Side-chain changes in a minibinder against a bacterial nucleotidyltransferase domain protein

The target is a bacterial polymerase beta nucleotidyltransferase domain-containing protein, modelled with this sequence: MITNSIKEKLLPLFSRYKSNVLFAYLFGSVAQDNMSPLSDVDLAVFLSRQNEKSYFDIKCSLYADFCRVLKRNDIDVVVLNTTTNIVLLDEIIRGGIVLVDRDIDLREEFEQKILHQAVDFKEQRIVFLGV

The starting binder is a 76-residue minibinder: SRRERMRRETLRQIESYTKQWHGYKKEWAKVAAKVMAAGGHDKALLAEAAELFDILDELAYIIKVLMFDAEVLKNA

A model of the two together, with the target as the first chain:
Amino acid sequence: MITNSIKEKLLPLFSRYKSNVLFAYLFGSVAQDNMSPLSDVDLAVFLSRQNEKSYFDIKCSLYADFCRVLKRNDIDVVVLNTTTNIVLLDEIIRGGIVLVDRDIDLREEFEQKILHQAVDFKEQRIVFLGV
Amino acid sequence: SRRERMRRETLRQIESYTKQWHGYKKEWAKVAAKVMAAGGHDKALLAEAAELFDILDELAYIIKVLMFDAEVLKNA
Repeated sequence: MITNSIKEKLLPLFSRYKSNVLFAYLFGSVAQDNMSPLSDVDLAVFLSRQNEKSYFDIKCSLYADFCRVLKRNDIDVVVLNTTTNIVLLDEIIRGGIVLVDRDIDLREEFEQKILHQAVDFKEQRIVFLGV
Repeated sequence: SRRERMRRETLRQIESYTKQWHGYKKEWAKVAAKVMAAGGHDKALLAEAAELFDILDELAYIIKVLMFDAEVLKNA
């Protein structure tokens, strides 16, 4: 499977980032086995506690390394720590494939928080739309 | 109907914001190639990328909210 190939290629990279990346997902069309030649590879990472500037620096470094390892430029990297897009976060936790997990209790706590927030968001949107 | 008009407008907005997102994604890809060539350590390139990241994230959020709205309006 394409997802297993991506996971295998990324393992050495995640080992290099073991102090920074606590868990990560592959999500989007690739995670659902719907990949085409034009599809992005969508990666989400949860980083160890750091300041905002450090998250951004690590995101850019990961992007560069993902591109080198996967030999492609059509890669999207989402930093879960700072993303406020609840629709995207809900998609990631429900349909994403866990690539690495170094703190299962933290990941489960994160997923429960997002599930709760997504329900609240959806209810508020329905009220706003007047349907 | 009102719901059908709301959905059509929502879909037009998605198309418009998606075009904007793709435009900025192309700009970001050029900067990201330079970041990759520099090993991810060039602070000036990272700052240039930062502005584009913020724009892309804002557009992605808007698009995702609109996509949820369009689905609600389809099935209500």

The binder lays two helices across the site. At one end, a target helix presents Phe56, Lys59, Cys60 and Tyr63. The middle includes target Leu38, Asp76, Asn85, Val87, Leu88 and Glu91, and the other end runs from target Phe121 to Val131. All complexes described here are models, and the binding outcomes are predicted from them rather than measured. Each variant is made from the best binder so far, called the template, and compared with it.

Tyrosine in place of Lys64, on the binder's second helix, is predicted to be advantageous. The lysine rests on target Val87 and forms a salt bridge with Glu91. The tyrosine gives up that bridge but lies against both Val87 and Leu88, suggesting that covering this hydrophobic pair is worth more than the charge pairing. Elsewhere, binder His22 gains contact with target Leu38, and binder Leu46 leaves target Cys60. This variant becomes the template.

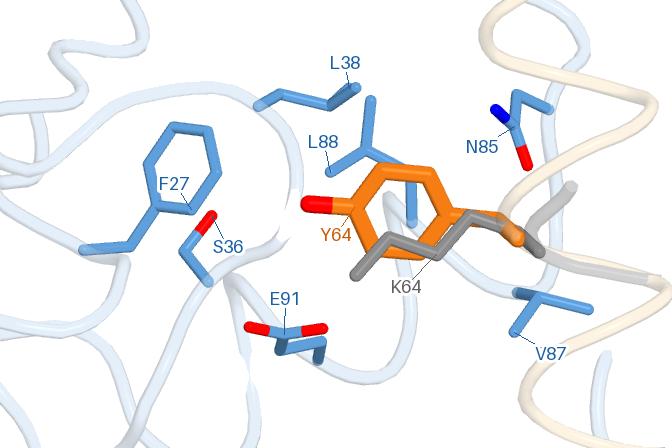
Tyrosine (orange) in place of binder Lys64 (gray), with target residues including Val87, Leu88 and Glu91 in blue. Each close-up shows one of several predicted models, with close polar atoms joined by dashes; the discussion ignores those that don't recur across predictions.

With phenylalanine in place of both Trp28 and Tyr64, and isoleucine in place of Tyr61, computed binding goes down sharply. In the template, Trp28 meets target Lys59 and Tyr63, Tyr61 meets target Asn85, and Tyr64 covers target Val87 and Leu88. All three side chains shrink and lose a polar group, but the variant cannot be placed reliably on the target, and no single change can be blamed.

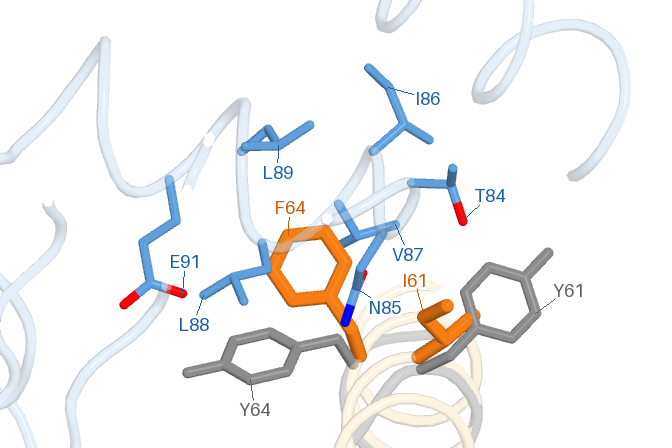
Phenylalanine in place of Tyr64 and isoleucine in place of Tyr61, overlaid on the template's pose near target Asn85, Val87 and Leu88.

Threonine in place of Ala60 is predicted to be severely damaging. The alanine, on the second helix, only grazes target Leu38 and Asn85, and the threonine variant has no dependable bound arrangement. A plausible reading is that the helix passes too close to these target loops to admit a branched side chain.

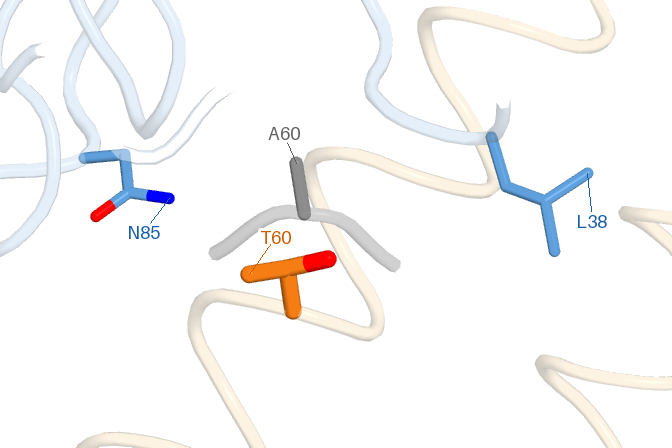
Threonine in place of Ala60, beside target Leu38 and Asn85.

Tyrosine in place of Met6, together with phenylalanine in place of Trp21, sends computed binding far down. Both sit on the first helix, where Met6 brushes target Leu129 and Trp21 lies against target Leu38 and Asp76. Added bulk at one position or a smaller ring at the other could be responsible, but the modelled complex is too uncertain to tell.

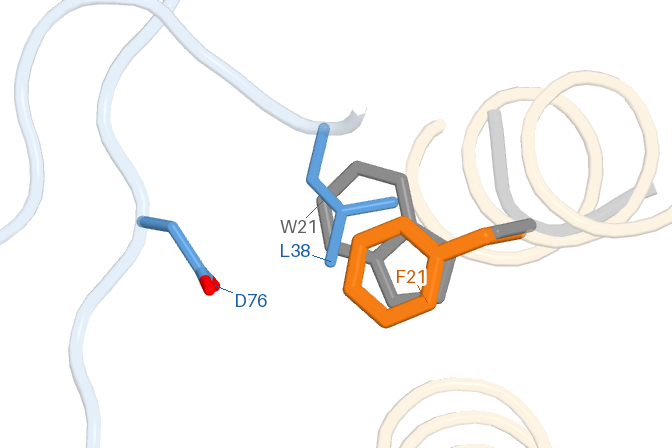
Phenylalanine in place of Trp21, overlaid on the template's pose near target Leu38 and Asp76.

Arginine in place of Lys25 is predicted to be highly damaging. This first-helix lysine donates a hydrogen bond to the backbone of target Ile75 and forms a salt bridge with target Asp76. Arginine keeps the charge, yet yields no convincing complex. Its broad guanidinium group may fit poorly where the compact amine sits.

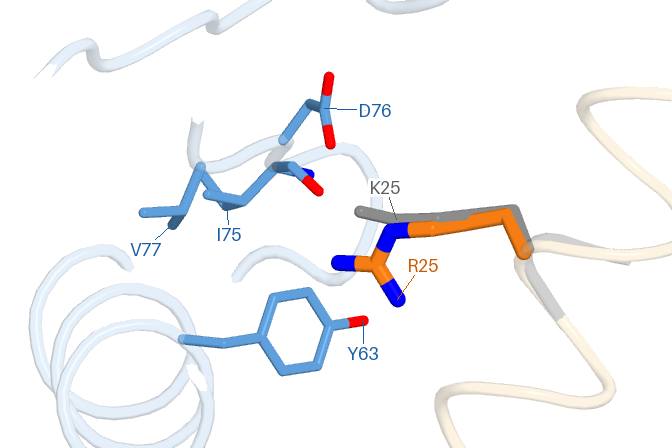
Arginine in place of Lys25, with target Tyr63, Ile75, Asp76 and Val77.

A variant with isoleucine in place of both Trp21 and Ala76, and arginine in place of Gly40, takes computed binding steeply down. It removes the ring that lies on target Leu38 and Asp76, enlarges the terminal residue next to target Val131, and replaces a loop glycine that has no lasting target contact. Lost packing or a less flexible loop might matter, but without a trustworthy pose the cause stays open.

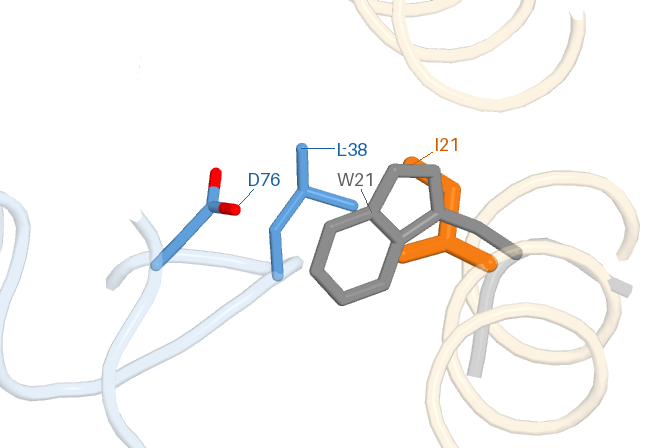
Isoleucine in place of Trp21, overlaid on the template's pose near target Leu38 and Asp76.

Arginine in place of Phe53, phenylalanine in place of Tyr61 and proline in place of Asp69 are together predicted to be very damaging. In the template, Phe53 touches target Phe56 and Lys59, Tyr61 touches target Asn85, and Asp69 pairs with target Arg125. The variant finds no clear placement. Arginine could repel Lys59, and proline both removes a salt bridge and is likely to distort the second helix, though neither effect is isolated.

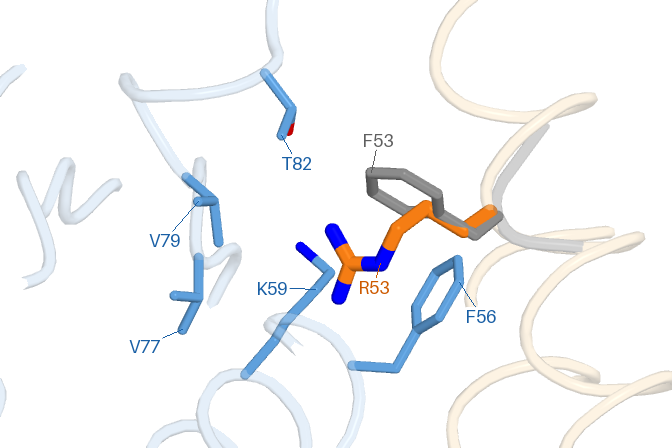
Arginine in place of Phe53, overlaid on the template's pose near target Phe56 and Lys59.

With lysine in place of Ala50 and aspartate in place of Phe53, computed binding goes up by a large margin. Both second-helix positions stay in contact with target Phe56, and Asp53 adds a salt bridge to target Lys59, which the phenylalanine merely leans on. That charge pair is the likeliest explanation, although the two changes arrive together. Both are carried into the new template.

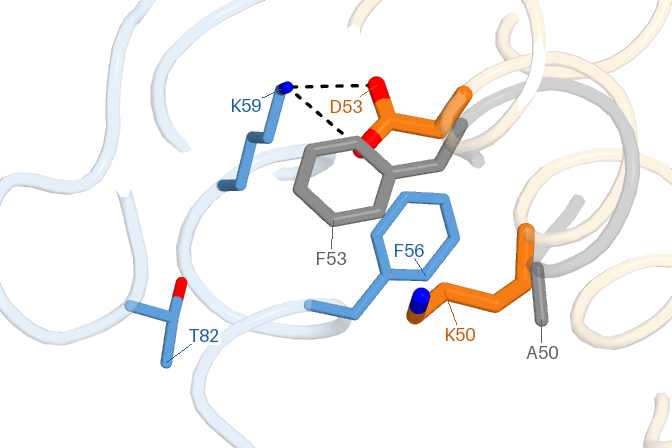
Aspartate in place of Phe53 and lysine in place of Ala50, with target Phe56, Lys59 and Thr82.

Glutamate in place of Asp69 is predicted to be tolerated. Either acid forms the salt bridge with target Arg125 and touches target Leu129, so the flexible arginine appears to accommodate both lengths. Binder Val65 loses its contact with Arg125, and the template keeps aspartate.

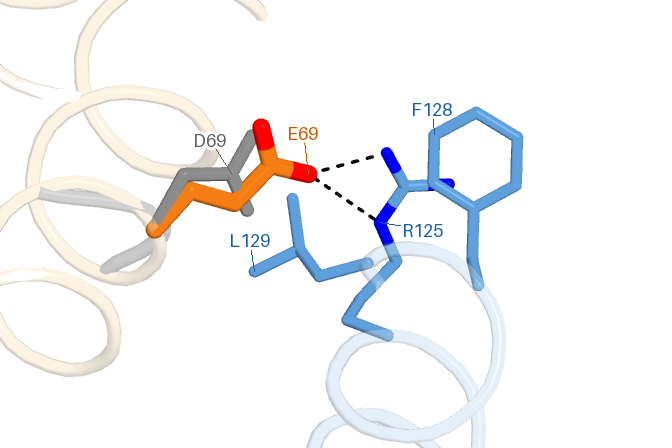
Glutamate in place of Asp69, with target Arg125, Phe128 and Leu129.

Proline in place of Arg3, valine in place of Ala32 and serine in place of Asp57 are jointly predicted to be advantageous. On the first helix, Val32 reaches target Cys60, whereas the template's alanine has no steady partner. Pro3 largely gives up the arginine's contact with target Val131, which binder Leu73 now meets. Binder position 57 makes no persistent contact before or after. The added hydrophobic packing may explain the gain, but credit cannot be divided, and all three changes enter the template.

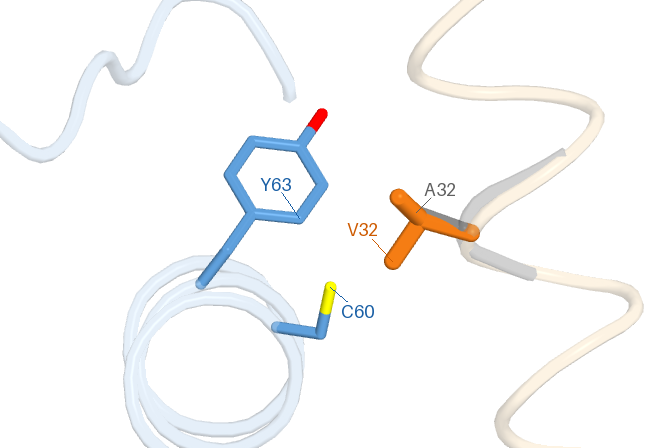
Valine in place of Ala32, with target Cys60 and Tyr63.

Phenylalanine in place of Lys25, with leucine in place of Tyr61, leaves computed binding about level. The lysine's polar bonds to target Ile75 and Asp76 give way to ring packing against target Tyr63 and Asp74, while Leu61 still meets target Asn85. Binder Trp28 and Val32 gain contacts with target Lys59 and Tyr63, respectively. New packing may offset the lost bonds; the arginine result comes from an earlier template and is not directly comparable. Neither change is kept.

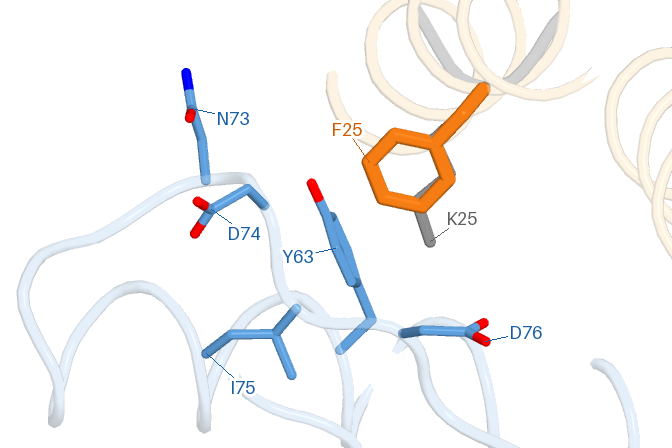
Phenylalanine in place of Lys25, with target Tyr63, Asp74, Ile75 and Asp76.

Valine in place of Lys50 is predicted to be tolerated. It lies against target Phe56 as the lysine does, although binder Leu46 loses touch with target Asp57. A positive charge at position 50 thus seems unnecessary, which supports Asp53 as the main source of the earlier gain. The template retains lysine.

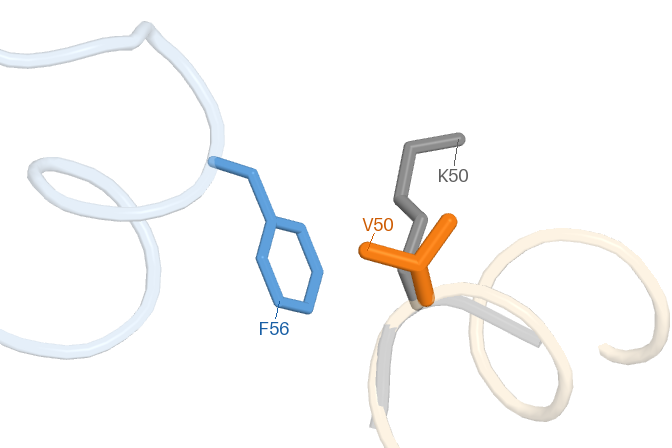
Valine in place of Lys50, beside target Phe56.

With glutamine in place of Ala76, computed binding is essentially unchanged. Either residue at the binder's terminus touches target Val131, and the longer polar side chain finds no additional partner. Alanine stays.

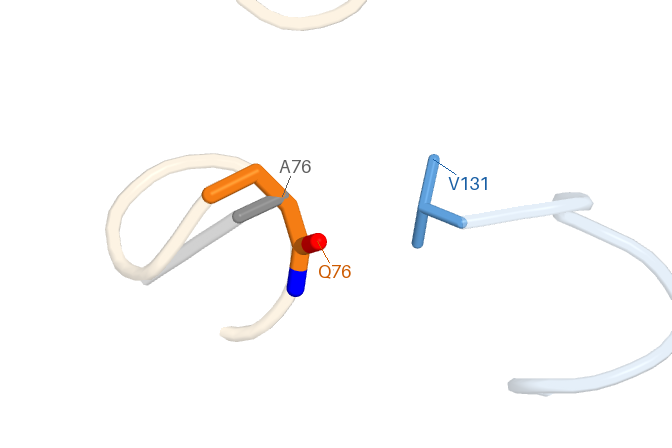
Glutamine in place of Ala76, beside target Val131.

Methionine in place of Lys50, threonine in place of Tyr61 and tryptophan in place of Met67 are predicted to be tolerated as a set. Met50 stays on target Phe56, Thr61 only skims target Asn85, and second-helix Trp67 keeps target Pro37 while trading Met35 for Glu91. Binder Ile63 and Tyr64 also reach Pro37, and binder Phe68 reaches target Val87, but binder His22 and Leu46 lose their packing with target Leu38 and Asp57, respectively. Gains and losses appear to cancel, and the template stands.

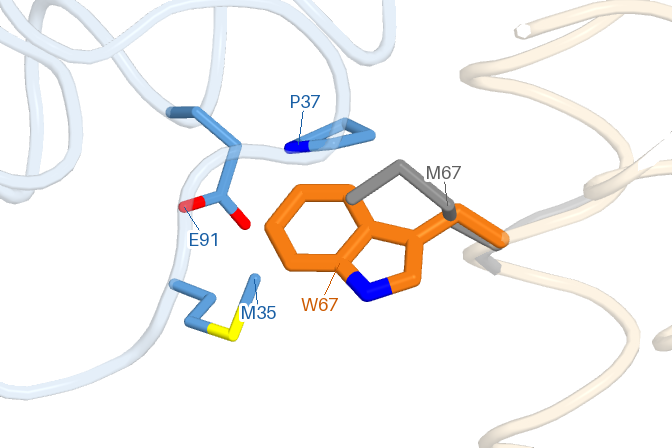
Tryptophan in place of Met67, with target Met35, Pro37 and Glu91.

Phenylalanine in place of Tyr61 and glutamate in place of Leu73 hold computed binding about steady. The ring meets target Asn85 without its hydroxyl. Glu73, near the end of the second helix, loses the leucine's contact with target Val131 and only brushes target Leu129. Binder Met6 picks up Val131 and binder Ile63 meets target Pro37, perhaps in compensation. The changes are not carried forward.

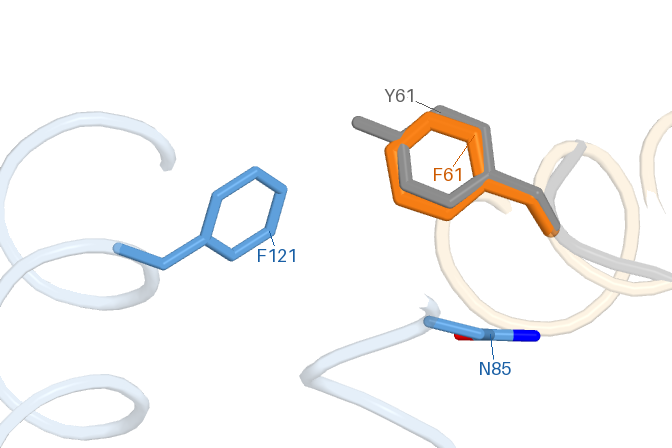
Phenylalanine in place of Tyr61, with target Asn85 and Phe121.

Alanine in place of Pro3, with leucine in place of Trp21, is predicted to be tolerated. Position 3 loses its faint contact with target Val131, and Leu21 keeps target Leu38 but not Asp76. Binder His22 and Ile63 also lose their contacts with Leu38, including the histidine's hydrogen bond to its backbone. The contacts do not explain why these losses cost so little. The template is unchanged.

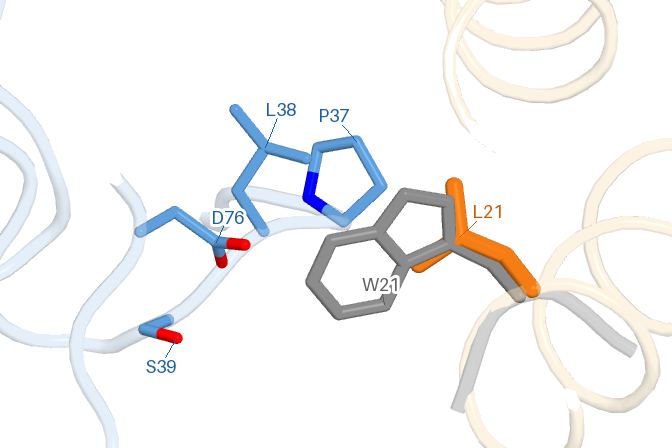
Leucine in place of Trp21, with target Pro37, Leu38, Ser39 and Asp76.

The best design overall carries Pro3, Val32, Lys50, Asp53, Ser57 and Tyr64. Its interface is modelled with confidence, and its predicted binding is far better than that of the starting binder. Its sequence is: SRPERMRRETLRQIESYTKQWHGYKKEWAKVVAKVMAAGGHDKALLAEAKELDDILSELAYIIYVLMFDAEVLKNA

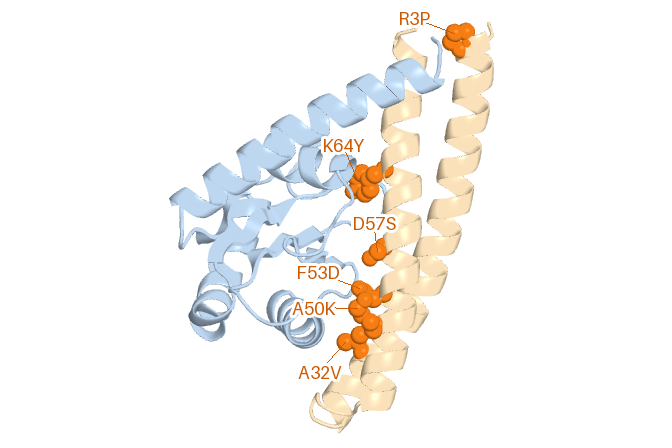
The final complex, with the target in pale blue, the binder in pale orange and the side chains that differ from the start as orange spheres.

The predictions favor a binder that covers the target's hydrophobic patches and sets acids opposite its basic residues. That means tyrosine rather than lysine at binder position 64, over target Val87 and Leu88, and probably aspartate at 53, facing target Lys59. Valine at 32, against target Cys60, belongs to a favorable combination, and either acid serves at 69, opposite target Arg125. Binder Val65, Phe68 and Val72 supply nonpolar contacts along the target helix from Phe121 to Leu129, though they are never varied.

Binder positions 50, 61 and 76 accept side chains of differing character. On the final template, tryptophan or leucine at 21 can cover target Leu38, and position 25 can use either lysine's polar bonds or phenylalanine's packing. The predictions disfavor threonine at 60 and arginine at 25 and, less certainly because they come in combination, a positive charge at 53 and proline within the helix at 69. All of these large predicted losses arise on a template lacking the salt bridge to target Lys59, which may be more easily disrupted than the later ones.